The target is 3-deoxy-manno-octulosonate cytidylyltransferase from Porphyromonas gingivalis.

Target sequence: MNTEVIAIIPARFASSRFPGKPLADMLGKSMIQRVHERIVGVVPRAVVATDDERIRQAVEDFGGEVVMTSPECSSGTERCREAFDKVGRGEKIVLNLQGDEPFIQKEQIDLLISAFDKPETDIATLAEVFSSDVSFERLNNPNSPKIVLDHGGYALYFSRSVIPYLRGVQPDSWCRRHTYYKHIGIYAFRPTVLRKITSLPQSTAEQAESLEQLRWLEYGYRIRVLQTQQSTIGIDTPEDMEKAIAYLRSQGME

Starting nanobody (numbered sequentially along the chain): QVKLEESGGGSVQTGGSLRLTCAASGRTSSTYSMGWFRQAPGKEREFVSGINWNGRSTGYADSVKGRFTISRDNAKNTVDLQMNSLKPEDTAIYYCAAAHVDLAIFRPTFFDYWGQGTQVTVSS

Structure prediction before any mutation:
């Protein structure tokens, strides 16, 4: 096992669209249990970070590791930093993985970790390539941030708008004519960098886009972006949960 | 908000039967897991039985398995507990509860709404 890696899974009870989501049943296991079990099968240590006693109890019920964090954390990244400060054991790579993505793939986690084979890597994240047949409506979805990359695979910018603009090309043709990258919002950090970026004041582009990573870019941190062929399945609503359960049944799960 | 009202409690002899009903009203689209808990004098509230909305998953405390049966009618927003072969140890206040999600584990602290309770008394 790689003892230099820790995964931190921020989880909150409060949600306007799906209150209590981490406790929701997914064929005999809670969503947070499914996420935790998926991740510990890939990395040696996974810790749920929460501000809610019910989530702590649920994690302890299945024998998982959990730490209580401040309800005052303003973001999942800040919760991740606080959790690492409390439970870290000298790990060199901190993964910030989402508690509402029970289908995260081993390959995606391995990609994030592999970014740190280069000593200059401070922050890593993932992108999925939009397929060439994606409609402009789907490309233009502001809930799917787009990334422009430099030659070295580092992010130049993230936006809820479609970037880059294709001058002289009809929007319905953009995905056929250019490779667009969809941000997958999971990260890996060096611990010292995680502490530094969470101490930075909120920035102008971050506020405008509501994208936390723009603060890091504005203060000169580079974000290395690895490409994955795999989509993620996030669960934001009870309807998403029904689809996720149907998917599990189609895969022969109990 | 969701309101839960229990009915069907009362007194019965050892070996008898009772049927409890819990009716949910208000924002019932927010109720998924429903269940029954009980509290005897001087004891903590304990799980009796639970039933999820969409999977028909049920759970029973060991002390009631084979004697109690939970069922629900989602169209009427009711859940029933059929209690057979009652024992003096089943004497308690029985509470209906409902949660915002279908639960994997029926802990009392995971339930969001509670009824006022109905007394069940089993005499020897």
């Amino acid at each position: 096992m790689n003892t230099e890696v820790i995964a931190i899974i921020p989880a909150r009870f409060a949600s306007s669209r799906f209150p209590g989501k981490p406790l929701a049943d997914m064929l005999g296991k809670s969503m947070i249990q499914r996420v935790h079990e998926r991740i510990v099968g890939v990395v040696p240590r996974a810790v749920v970070a929460t501000d809610d006693e019910r989530i702590r109890q649920a994690v302890e019920d299945f024998g998982g590791e959990v730490v209580m964090t401040s309800p005052e954390c303003s973001s999942g990244t800040e919760r991740c930093r606080e959790a690492f400060d409390k439970v870290g054991r000298g790990e060199k790579i901190v993964l910030n993985l989402q508690g509402d993505e029970p289908f995260i793939q081993k390959e995606q986690i391995d990609l994030l970790i592999s970014a740190f084979d280069k000593p200059e890597t401070d922050i890593a994240t993932l992108a999925e390539v939009f397929s060439s047949d994606v409609s402009f409506e789907r490309l233009n979805n502001p809930n799917s941030p787009k990334i422009v990359l430099d030659h070295g695979g580092y992010a130049l910018y993230f936006s809820r708008s479609v970037i880059p603009y294709l001058r002289g090309v009809q929007p319905d043709s953009w995905c056929r004519r250019h490779t667009y990258y969809k941000h997958i919002g999971i990260y890996a950090f060096r611990p010292t960098v995680l502490r530094k970026i969470t101490s930075l004041p909120q920035s102008t582009a971050e506020q405008a886009e509501s994208l936390e990573q723009l603060r890091w870019l504005e203060y000169g941190y580079r974000i290395r972006v690895l490409q994955t062929q795999q989509s993620t399945i996030g669960i934001d609503t009870p309807e998403d949960m029904e689809k996720a359960i149907a998917y599990l049944r189609s895969q022969g799960m109990e | 908000q969701v309101k839960l009202e229990e009915s069907g409690g009362g007194s019965v002899q050892t070996g008898g039967s009772l049927r409890l009903t819990c009716a949910a009203s208000g924002r019932t689209s927010s109720t998924y897991s429903m269940g029954w808990f009980r509290q005897a004098p001087g004891k903590e509230r304990e799980f009796v039985s639970g039933i999820n909305w969409n999977g028909r998953s049920t759970g029973y405390a060991d002390s009631v398995k084979g004697r109690f049966t939970i069922s629900r009618d989602n169209a009427k927003n009711t859940v029933d507990l059929q209690m057979n072969s009652l024992k003096p140890e089943d004497t308690a206040i029985y509470y209906c509860a409902a949660a915002h999600v279908d639960l994997a584990i029926f802990r009392p602290t995971f339930f969001d709404y509670w009824g006022q309770g109905t007394q069940v008394t089993v005499s020897s």

All structures and outcomes here come from computer prediction, and none was measured in an experiment.

## Mutant 1: F110Y

F110Y, in the nanobody's CDR3 loop, was predicted to weaken binding compared with the starting design. Phe110 had rested against Leu23, Arg54, Gln57 and Ala58, all in helical parts of the target. Tyrosine keeps the ring but adds a hydroxyl, which needs both room and a hydrogen-bond partner, and a site lined by leucine and alanine may offer neither. That is an inference, since the mutant could not be placed reliably on the target. Phe110 stayed.

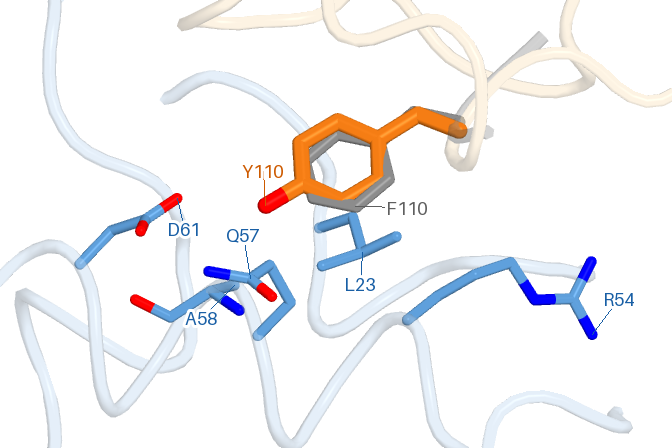
F110Y beside target Leu23, Arg54, Gln57, Ala58 and Asp61, with the old side chain in gray, the new one in orange and target residues in blue. The close-ups each come from a single predicted structure, whose polar contacts are dashed; a bond that most other predictions lack is treated as absent in the text.

## Mutant 2: D102E

With D102E, also in CDR3, computed binding went down sharply from the starting design. The binder's Asp102 had made a backbone-to-backbone hydrogen bond with the target's Asp25, a bond that glutamate could in principle make too. The mutant's position on the target was uncertain, but one possibility is that the longer side chain carried its negative charge closer to that of Asp25. The change was dropped.

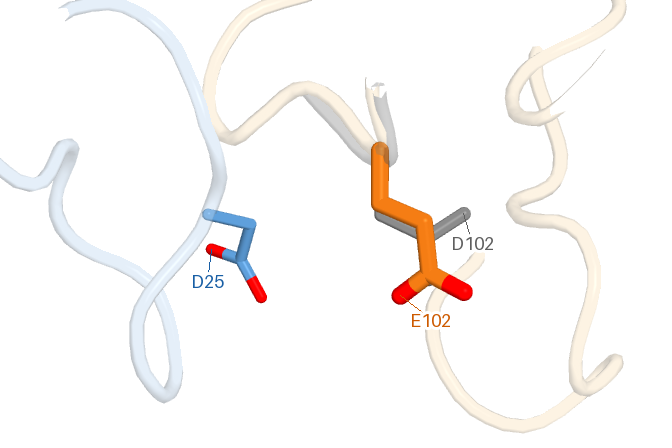
D102E and the target's Asp25.

## Mutant 3: T109D

T109D came out far behind the starting design in the prediction. Thr109, in CDR3, had only grazed the target's Arg54. An aspartate near an arginine might look like an easy salt bridge, but no dependable model of the complex emerged. The target's Glu53 is next to that arginine, and a short, charged side chain is costly to strip of water, so either repulsion or desolvation could have been responsible. Threonine was retained.

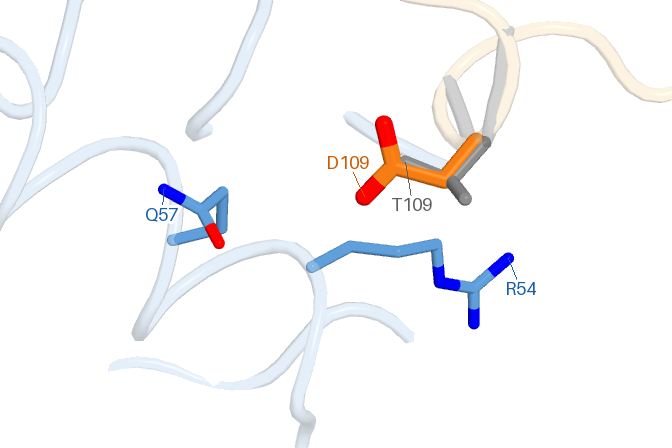
T109D laid onto the earlier design's pose, with target Arg54 and Gln57.

## Mutant 4: R107N

The R107N mutant was expected to be a much weaker binder than the starting design. Arg107 in CDR3 had lain against the target's Gln57 and Asp61 and formed a salt bridge with Asp61. Asparagine can make hydrogen bonds, but it is neutral and much shorter. Losing the charge and the reach together is a likely reason why the prediction no longer settled on a binding mode. Arg107 was kept.

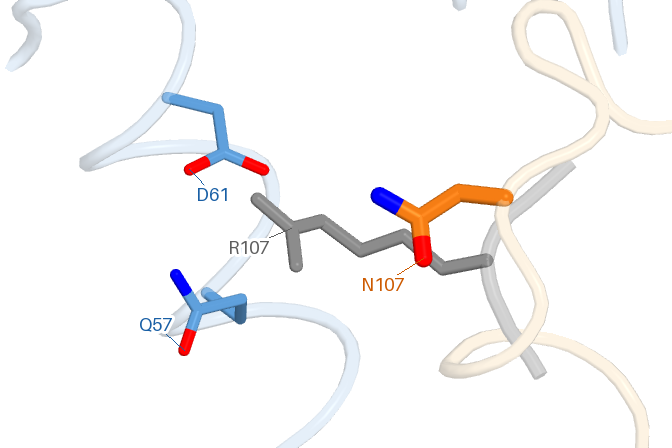
R107N with the target's Gln57 and Asp61.

## Mutant 5: V101Y

V101Y was predicted to weaken binding greatly relative to the starting design. The binder's Val101, in CDR3, had nestled against Phe18, Gly20 and Ala24 in the target's loops. Glycine and alanine let a neighbor come very near the backbone, which suits a compact hydrophobic side chain. The tyrosine ring was probably too large for that fit, though there was no trustworthy complex in which to confirm a clash. The starting design remained the best design so far.

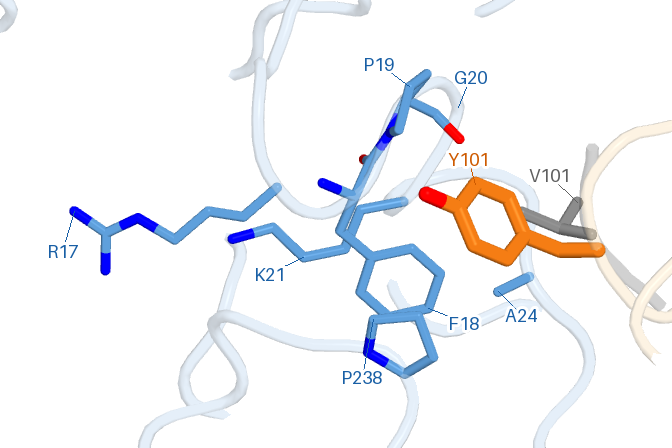
V101Y overlaid on the earlier design's pose, among target residues including Phe18, Pro19, Gly20 and Ala24.

## Mutant 6: D102Q

D102Q left computed binding about level with the starting design. Gln102 preserved the backbone hydrogen bond to the target's Asp25. Elsewhere, the binder's Thr31, His100 and Val101 picked up contacts with target Pro238, Phe13 and Leu23, respectively, while its Ala104 lost touch with Ser30 and its Ile105 with Asp61.

Glutamine is about as long as glutamate but uncharged. The comparison suggests that this position did not need a negative charge and could accept extra length, and that the trouble with D102E lay in having both. With no clear gain, the change was not carried forward.

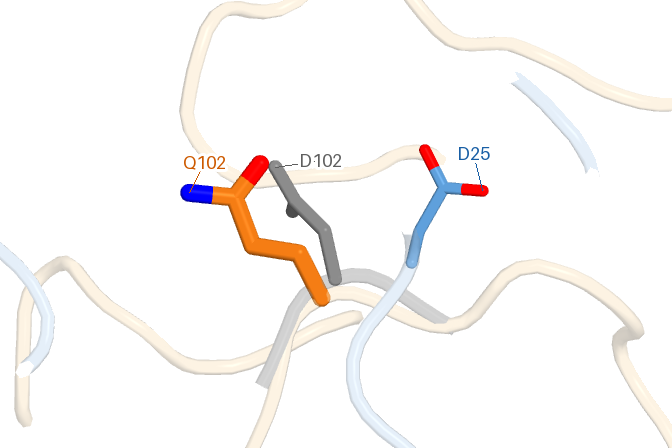
D102Q next to Asp25 of the target.

## Mutant 7: T109L

For T109L, computed binding went up by a large margin over the starting design. Where threonine had only brushed Arg54, Leu109 lay against the target's Glu53, Arg54 and Gln57. The binder's Val101 also gained a contact with target Leu23, and Ala104 lost the one with Ser30.

Glutamate, arginine and glutamine have polar tips, but their stems are hydrocarbon, and on a helix those stems can form a surface for a leucine to cover. This would also explain why aspartate had done poorly here: the spot seems to favor nonpolar bulk despite its charged residues. The T109L mutant became the best design so far.

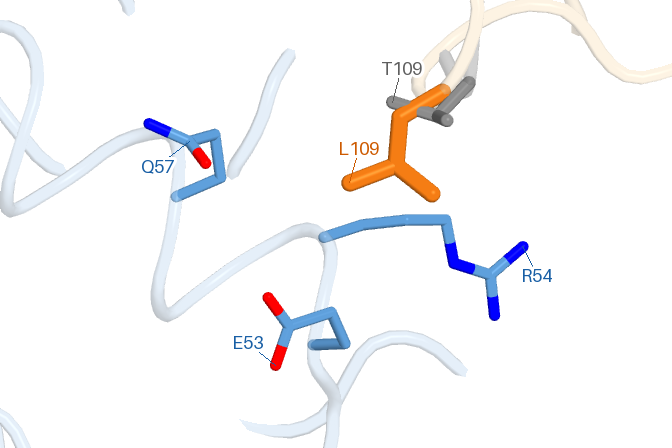
T109L with target Glu53, Arg54 and Gln57.

## Mutant 8: A104V

Adding A104V to the T109L design was predicted to strengthen binding. In that design, Ala104 of CDR3 had touched only the target's Lys29. Val104 reached Asp25, Gly28, Lys29 and Ser30, and the binder's His100 gained a contact with target Phe13. Valine's extra methyl groups probably filled space along this target loop that alanine had left open. The change was kept, making T109L/A104V the best design so far.

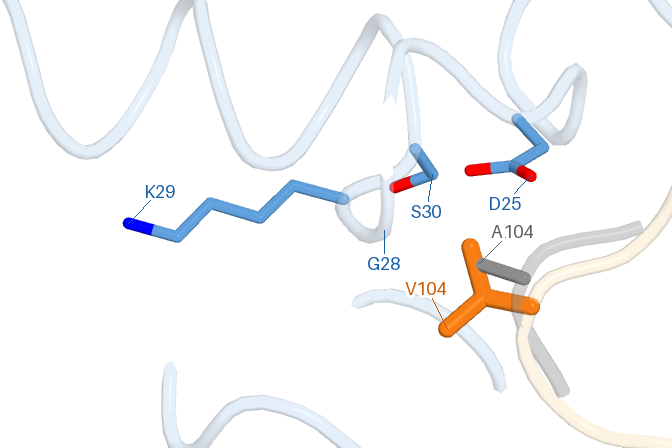
A104V alongside the target's Asp25, Gly28, Lys29 and Ser30.

## Mutant 9: D102E

D102E, now made on T109L/A104V, came out behind that design in the prediction. The drop was smaller than on the starting design, and this time the contacts could be read. Glu102 kept the backbone hydrogen bond with the target's Asp25, but its carboxylate sat close to the like charge of that same residue. A new contact between binder Leu103 and target Leu23 did not make up the difference.

Repulsion fits all the residues seen at position 102, since aspartate is shorter and glutamine is neutral. Asp102 stayed in place.

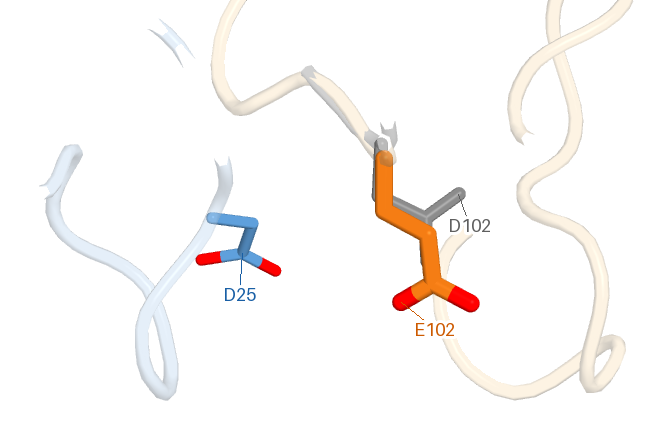
D102E in the T109L/A104V design, with target Asp25.

## Mutant 10: R107G

Computed binding fell steeply when R107G was introduced into T109L/A104V. Glycine removed the side chain that had touched the target's Gln57 and paired with its Asp61, and it may also have loosened CDR3. The prediction could not locate the mutant on the target with any certainty. Even with the gains at positions 104 and 109, the design appeared to depend on the arginine, and the change was discarded.

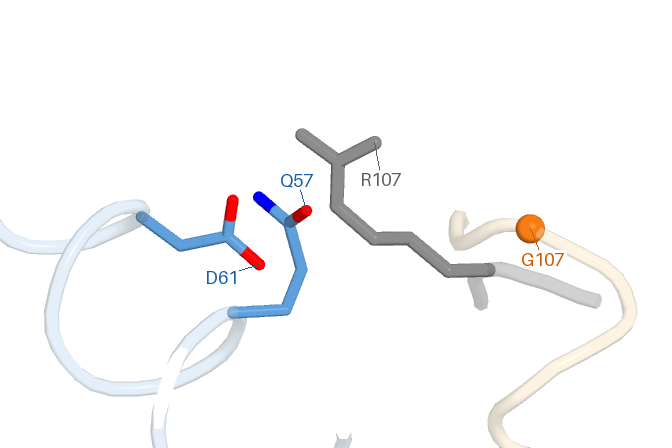
R107G superimposed on the earlier design's pose, with target Gln57 and Asp61.

## Mutant 11: I105P

I105P was expected to give a far weaker binder than T109L/A104V. Ile105 in CDR3 had leaned on the target's Asp61, a modest contact that hardly explains so large an effect. Proline, however, restricts the backbone and removes its amide hydrogen. Sitting between the binder's Val104 and Arg107, it may have bent the loop out of the shape those residues needed, although the modelled complex was too uncertain to show this. Isoleucine was retained.

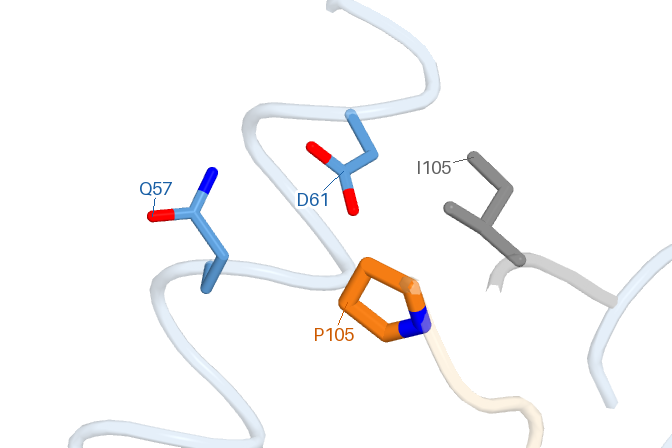
I105P placed on the earlier design's pose, with Gln57 and Asp61 of the target.

## Mutant 12: T31I

T31I, in CDR1, was predicted to weaken binding relative to T109L/A104V. Neither threonine nor isoleucine made a consistent contact with the target from this position. The differences appeared in CDR3, where His100 lost its contact with target Phe13, Asp112 lost a salt bridge with target Arg54, and Leu103 gained a contact with target Leu23. The effect may have been indirect, through a shift in the loops or in the nanobody's orientation, but the contacts do not reveal how. Thr31 was kept.

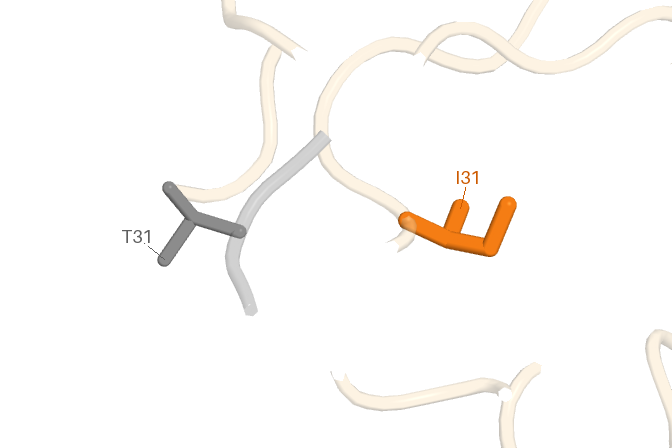
T31I with the old binder laid onto the new pose, where no target residue is close enough to be drawn.

## Mutant 13: L109G

L109G came out far behind T109L/A104V in the prediction. Glycine left no side chain to cover the target's Glu53, Arg54 and Gln57, and no convincing arrangement of the complex was found. Added flexibility may have contributed, but the whole series points to nonpolar coverage of the helix: leucine did much better than threonine, while aspartate and glycine each brought a large drop. Leu109 stayed.

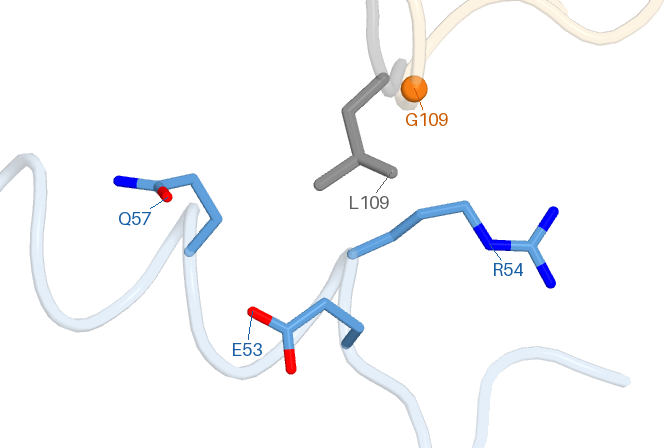
L109G mapped onto the earlier design's pose, with target Glu53, Arg54 and Gln57.

## Mutant 14: R107V

With R107V, computed binding again went far down from T109L/A104V, and the mutant's placement was unreliable. Valine offered some hydrophobic surface, but it had neither arginine's reach along the target's Gln57 nor a charge to pair with Asp61. Polar, minimal and hydrophobic replacements had now all fared badly, which points to the salt bridge as important. All of them were also shorter than arginine, so charge and length were not separated. The change was not kept.

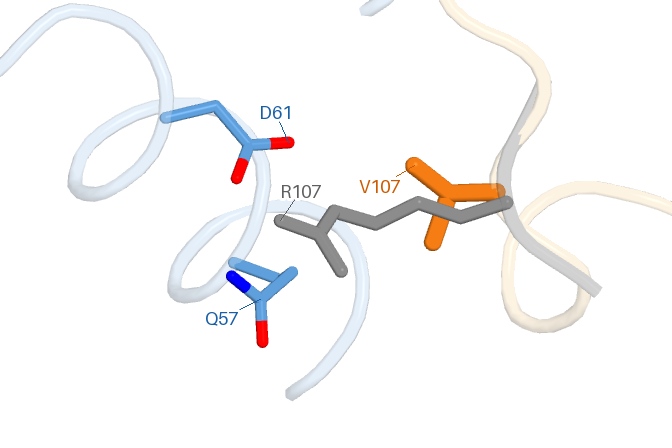
R107V set onto the earlier design's pose, with target Gln57 and Asp61.

## What the predictions favor

The best design overall was T109L/A104V, which had a confidently modelled interface and was expected to be a much stronger binder than the starting nanobody.

Final sequence: QVKLEESGGGSVQTGGSLRLTCAASGRTSSTYSMGWFRQAPGKEREFVSGINWNGRSTGYADSVKGRFTISRDNAKNTVDLQMNSLKPEDTAIYYCAAAHVDLVIFRPLFFDYWGQGTQVTVSS

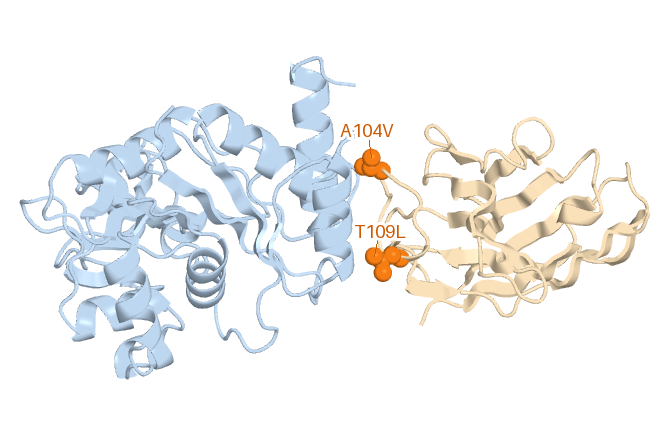
The whole final complex, with the target in pale blue, the binder in pale orange and the side chains that differ from the start as orange spheres.

CDR3 carried the modelled interface. Against the target's helices, the predictions favored leucine at binder position 109 over Glu53, Arg54 and Gln57, phenylalanine at 110 against Leu23 and Ala58, and a long, positive side chain, arginine, at 107 to pair with Asp61. The binder's Asp112 added a salt bridge to Arg54, though it was never varied.

Against the target's loops, they favored compact hydrophobic side chains, with Val101 by Phe18, Gly20, Leu23 and Ala24, and Val104 by Asp25, Gly28, Lys29 and Ser30. The binder's His100, also untested, lay against Phe13 and Pro19. Position 102 bonded to Asp25 through its backbone and accepted aspartate or glutamine.

The predictions argued against tyrosine at 101 or 110, glutamate at 102, proline at 105, short neutral residues at 107, aspartate or glycine at 109, and isoleucine at 31. Overall, they favored keeping the charge pair with the target's Asp61 and filling the gaps nearby with modestly sized nonpolar side chains, even where the target's surface looked polar.